Side-chain changes in a minibinder against a putative pre-16S rRNA nuclease

The target was a putative pre-16S rRNA nuclease from unclassified Candidatus Peregrinibacteria.

Target sequence: MQKTRILGIDFGLKRVGVAISDSDCKIALPRDPIENNGYDGVLEKIASICDENSIKAIVLGYPVGFKGERTNIIEKVDDFCARLKDELNIAVILEDERYTTVQAHKYMNDAGIRKSRKQGLKDSISATIFLQVYLDKLNAELN

Starting binder sequence: RRPSRRSRADRRLARQYARPLRDAAESFMNGEDVEEAEAKLARLMEPLPGVSAMEILRVIFSELLAD

All structures and binding effects here were computed, and would need confirming by experiment.

Predicted binding by the binder mutant p.Glu38Ala + p.Ile60Trp + p.Leu65Phe resembled that of the starting design, which remained the current lead. Ala38 gave up a salt bridge to target Arg5 and hydrogen bonds to target Ser23. In a shifted pose, Trp60 reached target Pro30, and Phe65 traded target Ile113 for Lys122 and Ile125. The larger rings may have offset the lost polar bonds.

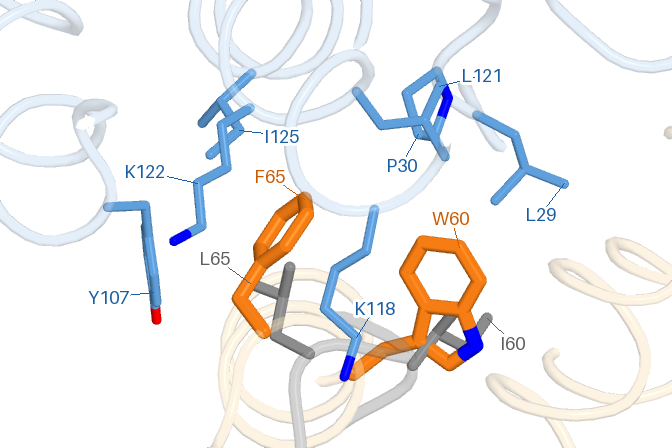
Binder p.Leu65Phe and p.Ile60Trp near target Leu29, Pro30 and Leu121, with old side chains gray, new ones orange and target residues blue. Each close-up shows one of several predicted models, with close polar atoms joined by dashes; the text counts only contacts that most of the models share.

The interaction between the target and p.Glu38Asp + p.Met54Lys + p.Ile60Ser was predicted to suffer badly. No reliable pose emerged, so only the old contacts offered clues. Ile60 had rested on target Leu29, a hydrophobic partner poorly suited to serine, while Glu38 had bonded to target Arg5 and Ser23, and Met54 had touched target Gln132.

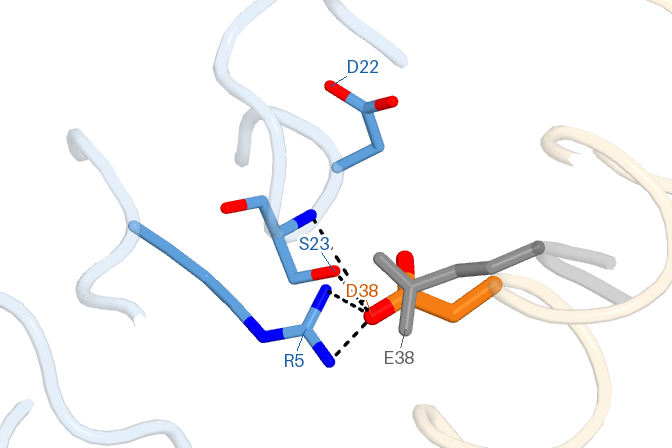
Binder p.Glu38Asp with target Arg5, Asp22 and Ser23.

Judged against the current lead, p.Ala25Asn + p.Glu38Gln + p.Phe61Lys had a far looser predicted hold, and its placement was uncertain. Phe61 had sat among target Pro30, Tyr107, Leu121, Ile125 and Thr128, a largely nonpolar pocket where burying lysine would probably be costly. Gln38 also lacked the charge for a salt bridge, and Asn25 replaced a methyl group lying against target Leu29.

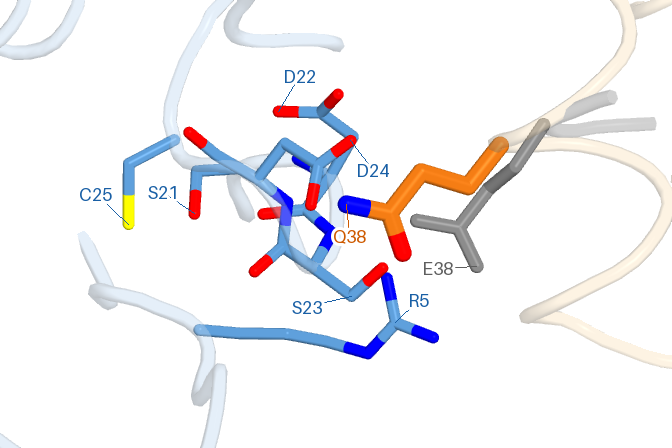
Binder p.Glu38Gln, laid onto the earlier pose, with target Arg5, Asp22 and Ser23.

Next came p.Phe28Tyr + p.Met29Ile + p.Met54His, which worsened predicted binding. Tyr28 made hydrogen bonds to target Arg5 and the Ser21 backbone, and His54 made one to target Asp136. However, position 28 left target Ile20 and Asp22, positions 28 and 29 lost their backbone bonds to target Arg31, and binder Leu64 and Leu65 came off target Leu121. The new bonds apparently did not repay those losses.

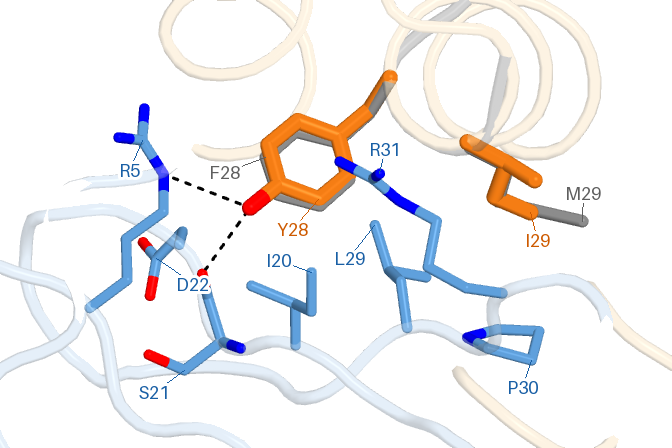
Binder p.Phe28Tyr and p.Met29Ile with target Arg5, Ile20, Ser21, Pro30 and Arg31.

Computed binding by p.Met45Arg + p.Leu57Gln + p.Ser62Gln surpassed that of the current lead, and all three changes were carried forward. Leu57 had simply leaned on target Thr128 and Gln132, whereas Gln57 hydrogen-bonded to target Gln132 and the Ala28 backbone while touching Ile27. An amide can both donate and accept hydrogen bonds, which plausibly suited this spot. Gln62 reached target Ala111, where serine had made no lasting contact, and Arg45 only grazed target Lys26 and Ile27. No change was tested alone.

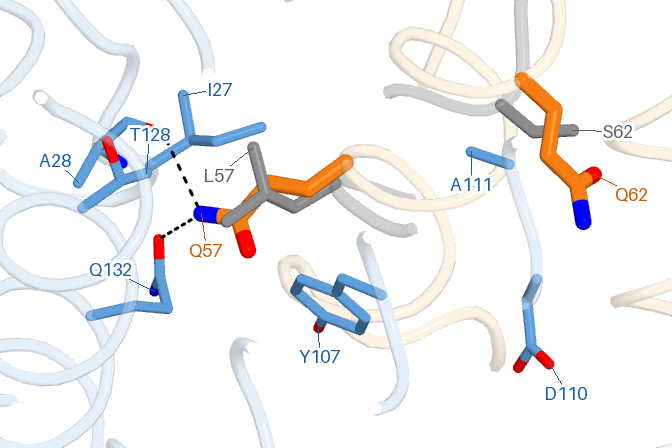
Binder p.Leu57Gln and p.Ser62Gln with target Ile27, Ala28, Ala111 and Gln132.

With p.Glu38Asp + p.Leu41Val + p.Met54Arg, the modelled interaction suffered heavily. Asp38 still bonded to target Arg5 and Ser23, Val41 stayed marginal, and Arg54 gained a salt bridge to target Asp136. Binder Phe28 and Met29 lost their backbone bonds to target Arg31, though Met29 gained one to target Asp32. The contacts did not explain so large a drop.

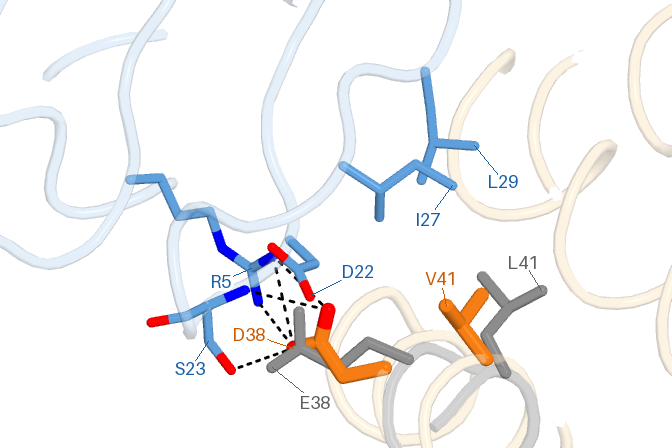
Binder p.Glu38Asp and p.Leu41Val with target Arg5, Ser23, Ile27 and Leu29.

Compared with the current lead, p.Glu38Asp + p.Met54Ser + p.Leu65Tyr was expected to hold much more loosely. Asp38 kept its polar partners, but the short Ser54 no longer reached target Gln132, and Tyr65 lost leucine's contacts with target Ala111 and Ser116. Binder Phe61 also left target Leu121, so thinner packing along the binder's third helix may have contributed.

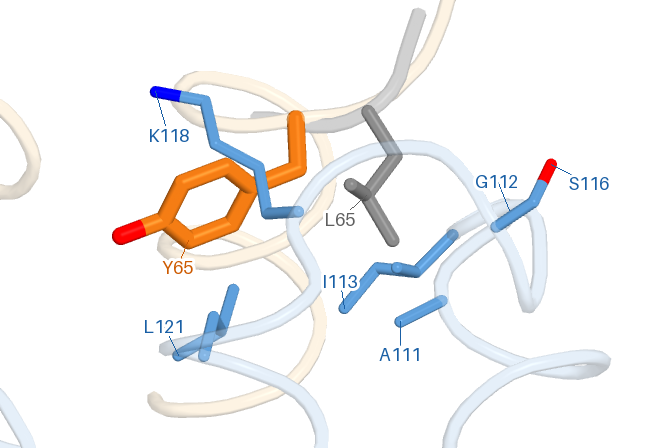
Binder p.Leu65Tyr with target Ala111, Ile113, Lys118 and Leu121.

Consider p.Phe28Thr + p.Ile56Ala + p.Gln62Glu, which sharply worsened predicted binding. The pose moved, and Thr28 bonded to the backbone of target Pro30 but lacked the ring that had covered target Ile20 and Asp22. Ala56 lost target Ile27, and Glu62 lost target Ala111. Shrinking two hydrophobic side chains probably left too little surface buried.

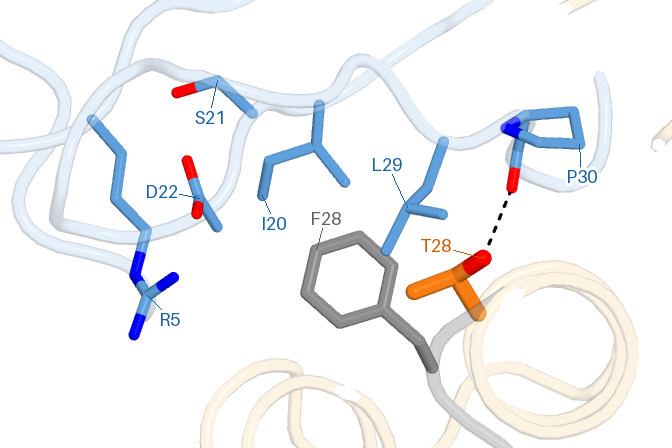
Binder p.Phe28Thr with target Ile20, Asp22, Leu29 and Pro30.

Predicted binding by p.Ala25Ser + p.Val34Thr + p.Phe61Ile trailed far behind that of the current lead, with no dependable model of the complex. Ala25 had touched target Leu29, and Val34 had been peripheral. Isoleucine kept position 61 hydrophobic, but its shorter, branched shape may not have spanned the target pocket between Pro30, Tyr107 and Ile125.

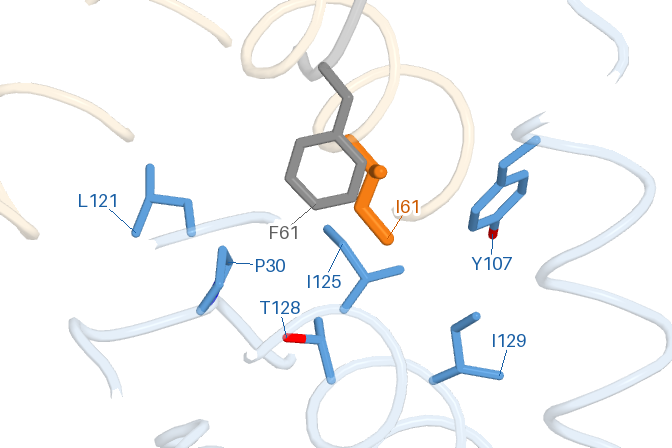
Binder p.Phe61Ile with target Pro30, Tyr107, Leu121 and Ile125.

The target's computed interaction with p.Met29Trp + p.Gln57Thr + p.Gln62Tyr suffered greatly. Trp29 spread over target Pro30 through Pro33, Gly120 and Leu121. Thr57 kept glutamine's hydrogen bonds but lost target Ile27, and Tyr62 met target Asp110 instead of Ala111. The pose shifted and binder Leu65 left target Lys118, so the bulky rings may have gained contact at the expense of overall fit.

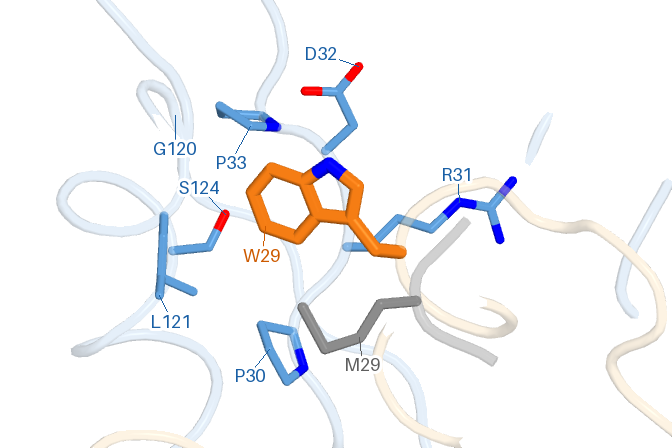
Binder p.Met29Trp with target Pro30, Arg31, Asp32, Pro33 and Leu121.

Judged against the current lead, p.Ser4Phe + p.Met54Arg + p.Arg58Lys had a firmer predicted hold, and it became the current lead. Arg54 exchanged contact with target Gln132 for a salt bridge to target Asp136. Lys58 lay against target Tyr107, whereas arginine had only brushed target Asp110, and position 4 stayed off the interface. Binder Met29 gained a backbone bond to target Asp32, while binder Phe28 lost target Ile20, Asp22 and Arg31. The charge pairing plausibly helped, but Arg54 had also appeared in a much poorer mutant, so it was no guarantee.

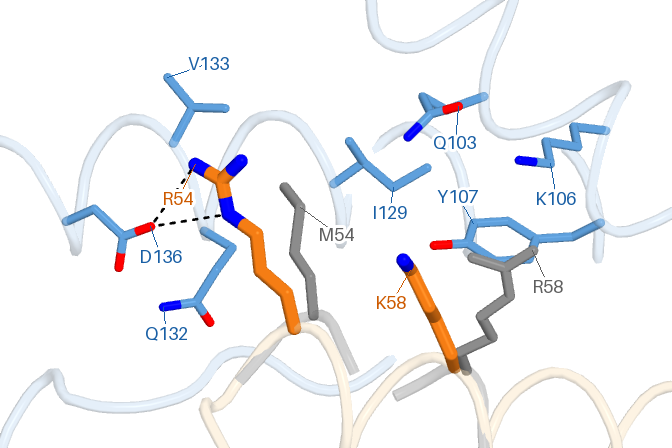
Binder p.Met54Arg and p.Arg58Lys with target Tyr107, Gln132 and Asp136.

Take p.Lys58Leu + p.Phe61Leu + p.Leu64Met, which greatly weakened modelled binding. Leu61 kept target Pro30 and Tyr107 but lost Ile125, Thr128 and Ile129, suggesting an underfilled pocket. Met64 swapped contact with target Leu121 for a backbone bond to target Lys118. Leu58 added target Ala111, evidently without making up the difference.

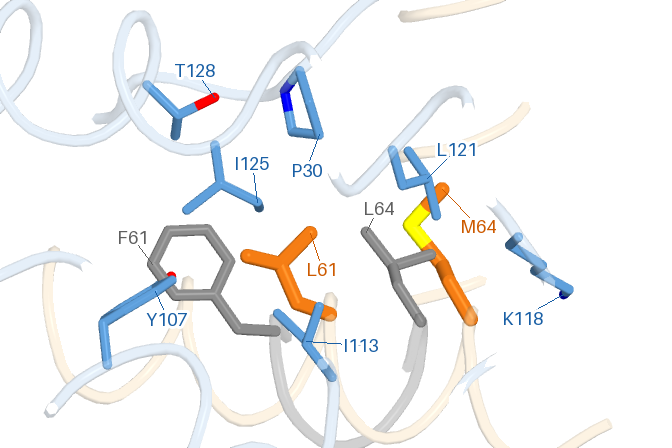
Binder p.Phe61Leu and p.Leu64Met with target Pro30, Tyr107, Lys118, Leu121 and Ile125.

Binding by p.Asn30Asp + p.Leu64Trp + p.Asp67Ser was predicted to trail the current lead's by a wide margin, and the binder could not be placed reliably. Tryptophan may have been too large where Leu64 had met target Leu121. The other changes put a negative charge near target Asp32 and removed one near target Lys118, though both sites had been marginal.

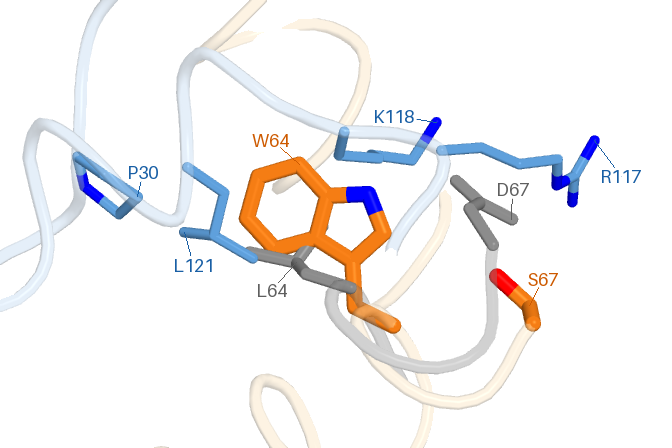
Binder p.Leu64Trp and p.Asp67Ser with target Pro30, Arg117, Lys118 and Leu121.

For p.Ser7Asp + p.Val34Gln + p.Glu38Asp, the predicted interaction suffered severely. Position 7 stayed out of contact, and Gln34 gained hydrogen bonds to target Arg5 and Asn53. Asp38 kept the salt bridge but lost its fit against target Asp22 and Ser23 and its bond to the Ser23 backbone. Aspartate's shorter reach may have mattered, although earlier Asp38 mutants had kept that bond and still fared badly.

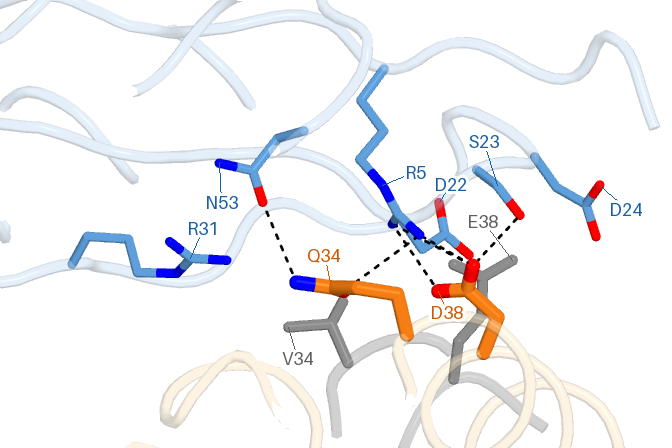
Binder p.Glu38Asp and p.Val34Gln with target Arg5, Asp22, Ser23 and Asn53.

Against the current lead, p.Val34Gln + p.Lys58Leu + p.Phe61Leu had a much looser computed hold. Gln34 bonded to target Arg31 and Asn53, Leu58 stayed on target Tyr107, and this time Leu61 lost only target Ile129. Binder Met29 lost its backbone bond to target Asp32. These modest differences explained little, but the repeated result cast suspicion on the Leu58 and Leu61 pair.

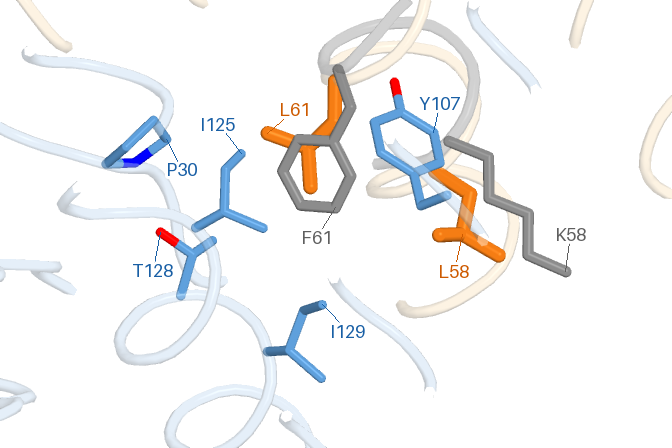
Binder p.Phe61Leu and p.Lys58Leu with target Pro30, Tyr107, Ile125, Thr128 and Ile129.

Consider p.Glu38Pro + p.Arg45Ile + p.Ala53His, which made predicted binding far worse. Pro38 touched target Asp22 but lost the bonds to target Arg5 and Ser23. Alanine had lost them too without a net penalty in its mutant, so proline's tendency to disrupt helices may have added a cost. Ile45 stayed marginal, and His53 gained a bond to the backbone of target Lys26.

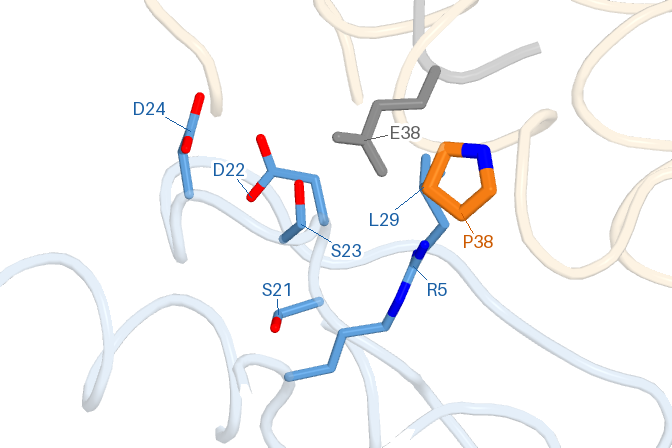
Binder p.Glu38Pro with target Arg5, Asp22 and Ser23.

Modelled binding by p.Ala25Leu + p.Glu35Pro + p.Leu65Asn fell far short of the current lead's, and no trustworthy pose was found. Leu65 had nestled among target Tyr107, Met108, Ala111, Ile113, Leu121 and Ile125, an unpromising site for polar asparagine. Positions 25 and 35 had made little contact, though proline could have disturbed the binder's second helix.

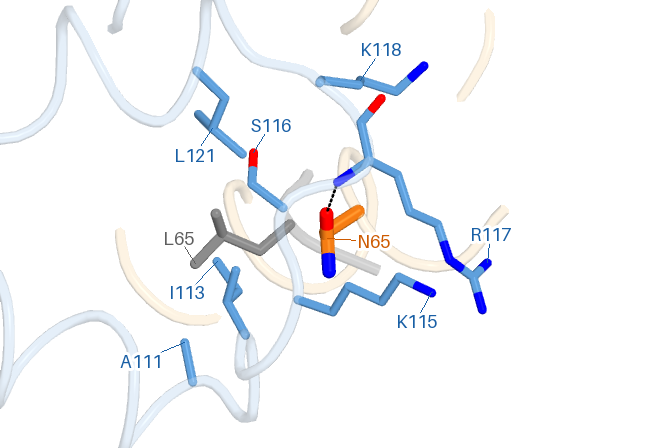
Binder p.Leu65Asn with target Ala111, Ile113, Lys118 and Leu121.

The interaction between the target and p.Val34Ala + p.Gln57Met + p.Leu65Thr was expected to suffer badly. Met57 still touched target Gln132 but lost the hydrogen bonds to it and to the target Ala28 backbone. Thr65 retained only target Ile113 from leucine's hydrophobic patch, and Ala34 remained peripheral. Either the polar or the nonpolar loss could have driven the decline.

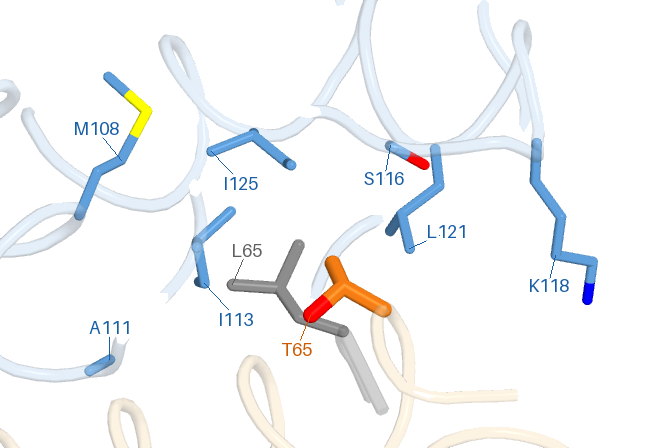
Binder p.Leu65Thr with target Met108, Ala111, Ile113, Leu121 and Ile125.

The best design overall carried p.Ser4Phe + p.Met45Arg + p.Met54Arg + p.Leu57Gln + p.Arg58Lys + p.Ser62Gln. It had a confidently modelled interface and was predicted to bind better than the starting design.

Final binder sequence: RRPFRRSRADRRLARQYARPLRDAAESFMNGEDVEEAEAKLARLREPLPGVSAREIQKVIFQELLAD

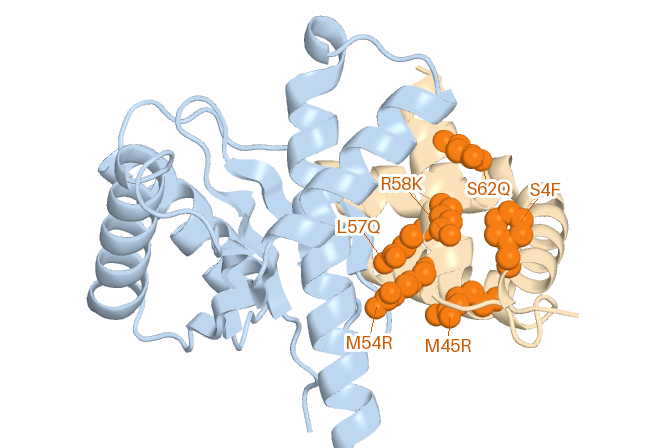
The whole final complex, with the target pale blue, the binder pale orange and side chains that differ from the start as orange spheres.

The predictions favored an interface carried mainly by the binder's third helix, although the grouped changes left each residue's role an inference. Its hydrophobic center was Phe61 in the target pocket of Pro30, Tyr107, Ile125, Thr128 and Ile129, with Leu65 on the neighboring patch, Leu64 on target Leu121 and Ile56 on target Ile27. Beside it, the favored binder side chains were an amide at 57 linking target Ala28 and Gln132, arginine at 54 facing target Asp136, and lysine at 58 along target Tyr107. From the other helices, binder Phe28 and Met29 covered target Leu29 through Asp32, and binder Glu38 engaged target Arg5 and Ser23.

The predictions disfavored mutants with a nonaromatic residue at binder position 61, a polar one at 65, or aspartate, glutamine or proline at 38. Alanine at 38 and phenylalanine at 65 were tolerated in one combination. Extra hydrogen bonds or bulk often brought no predicted benefit when existing packing was lost along the way.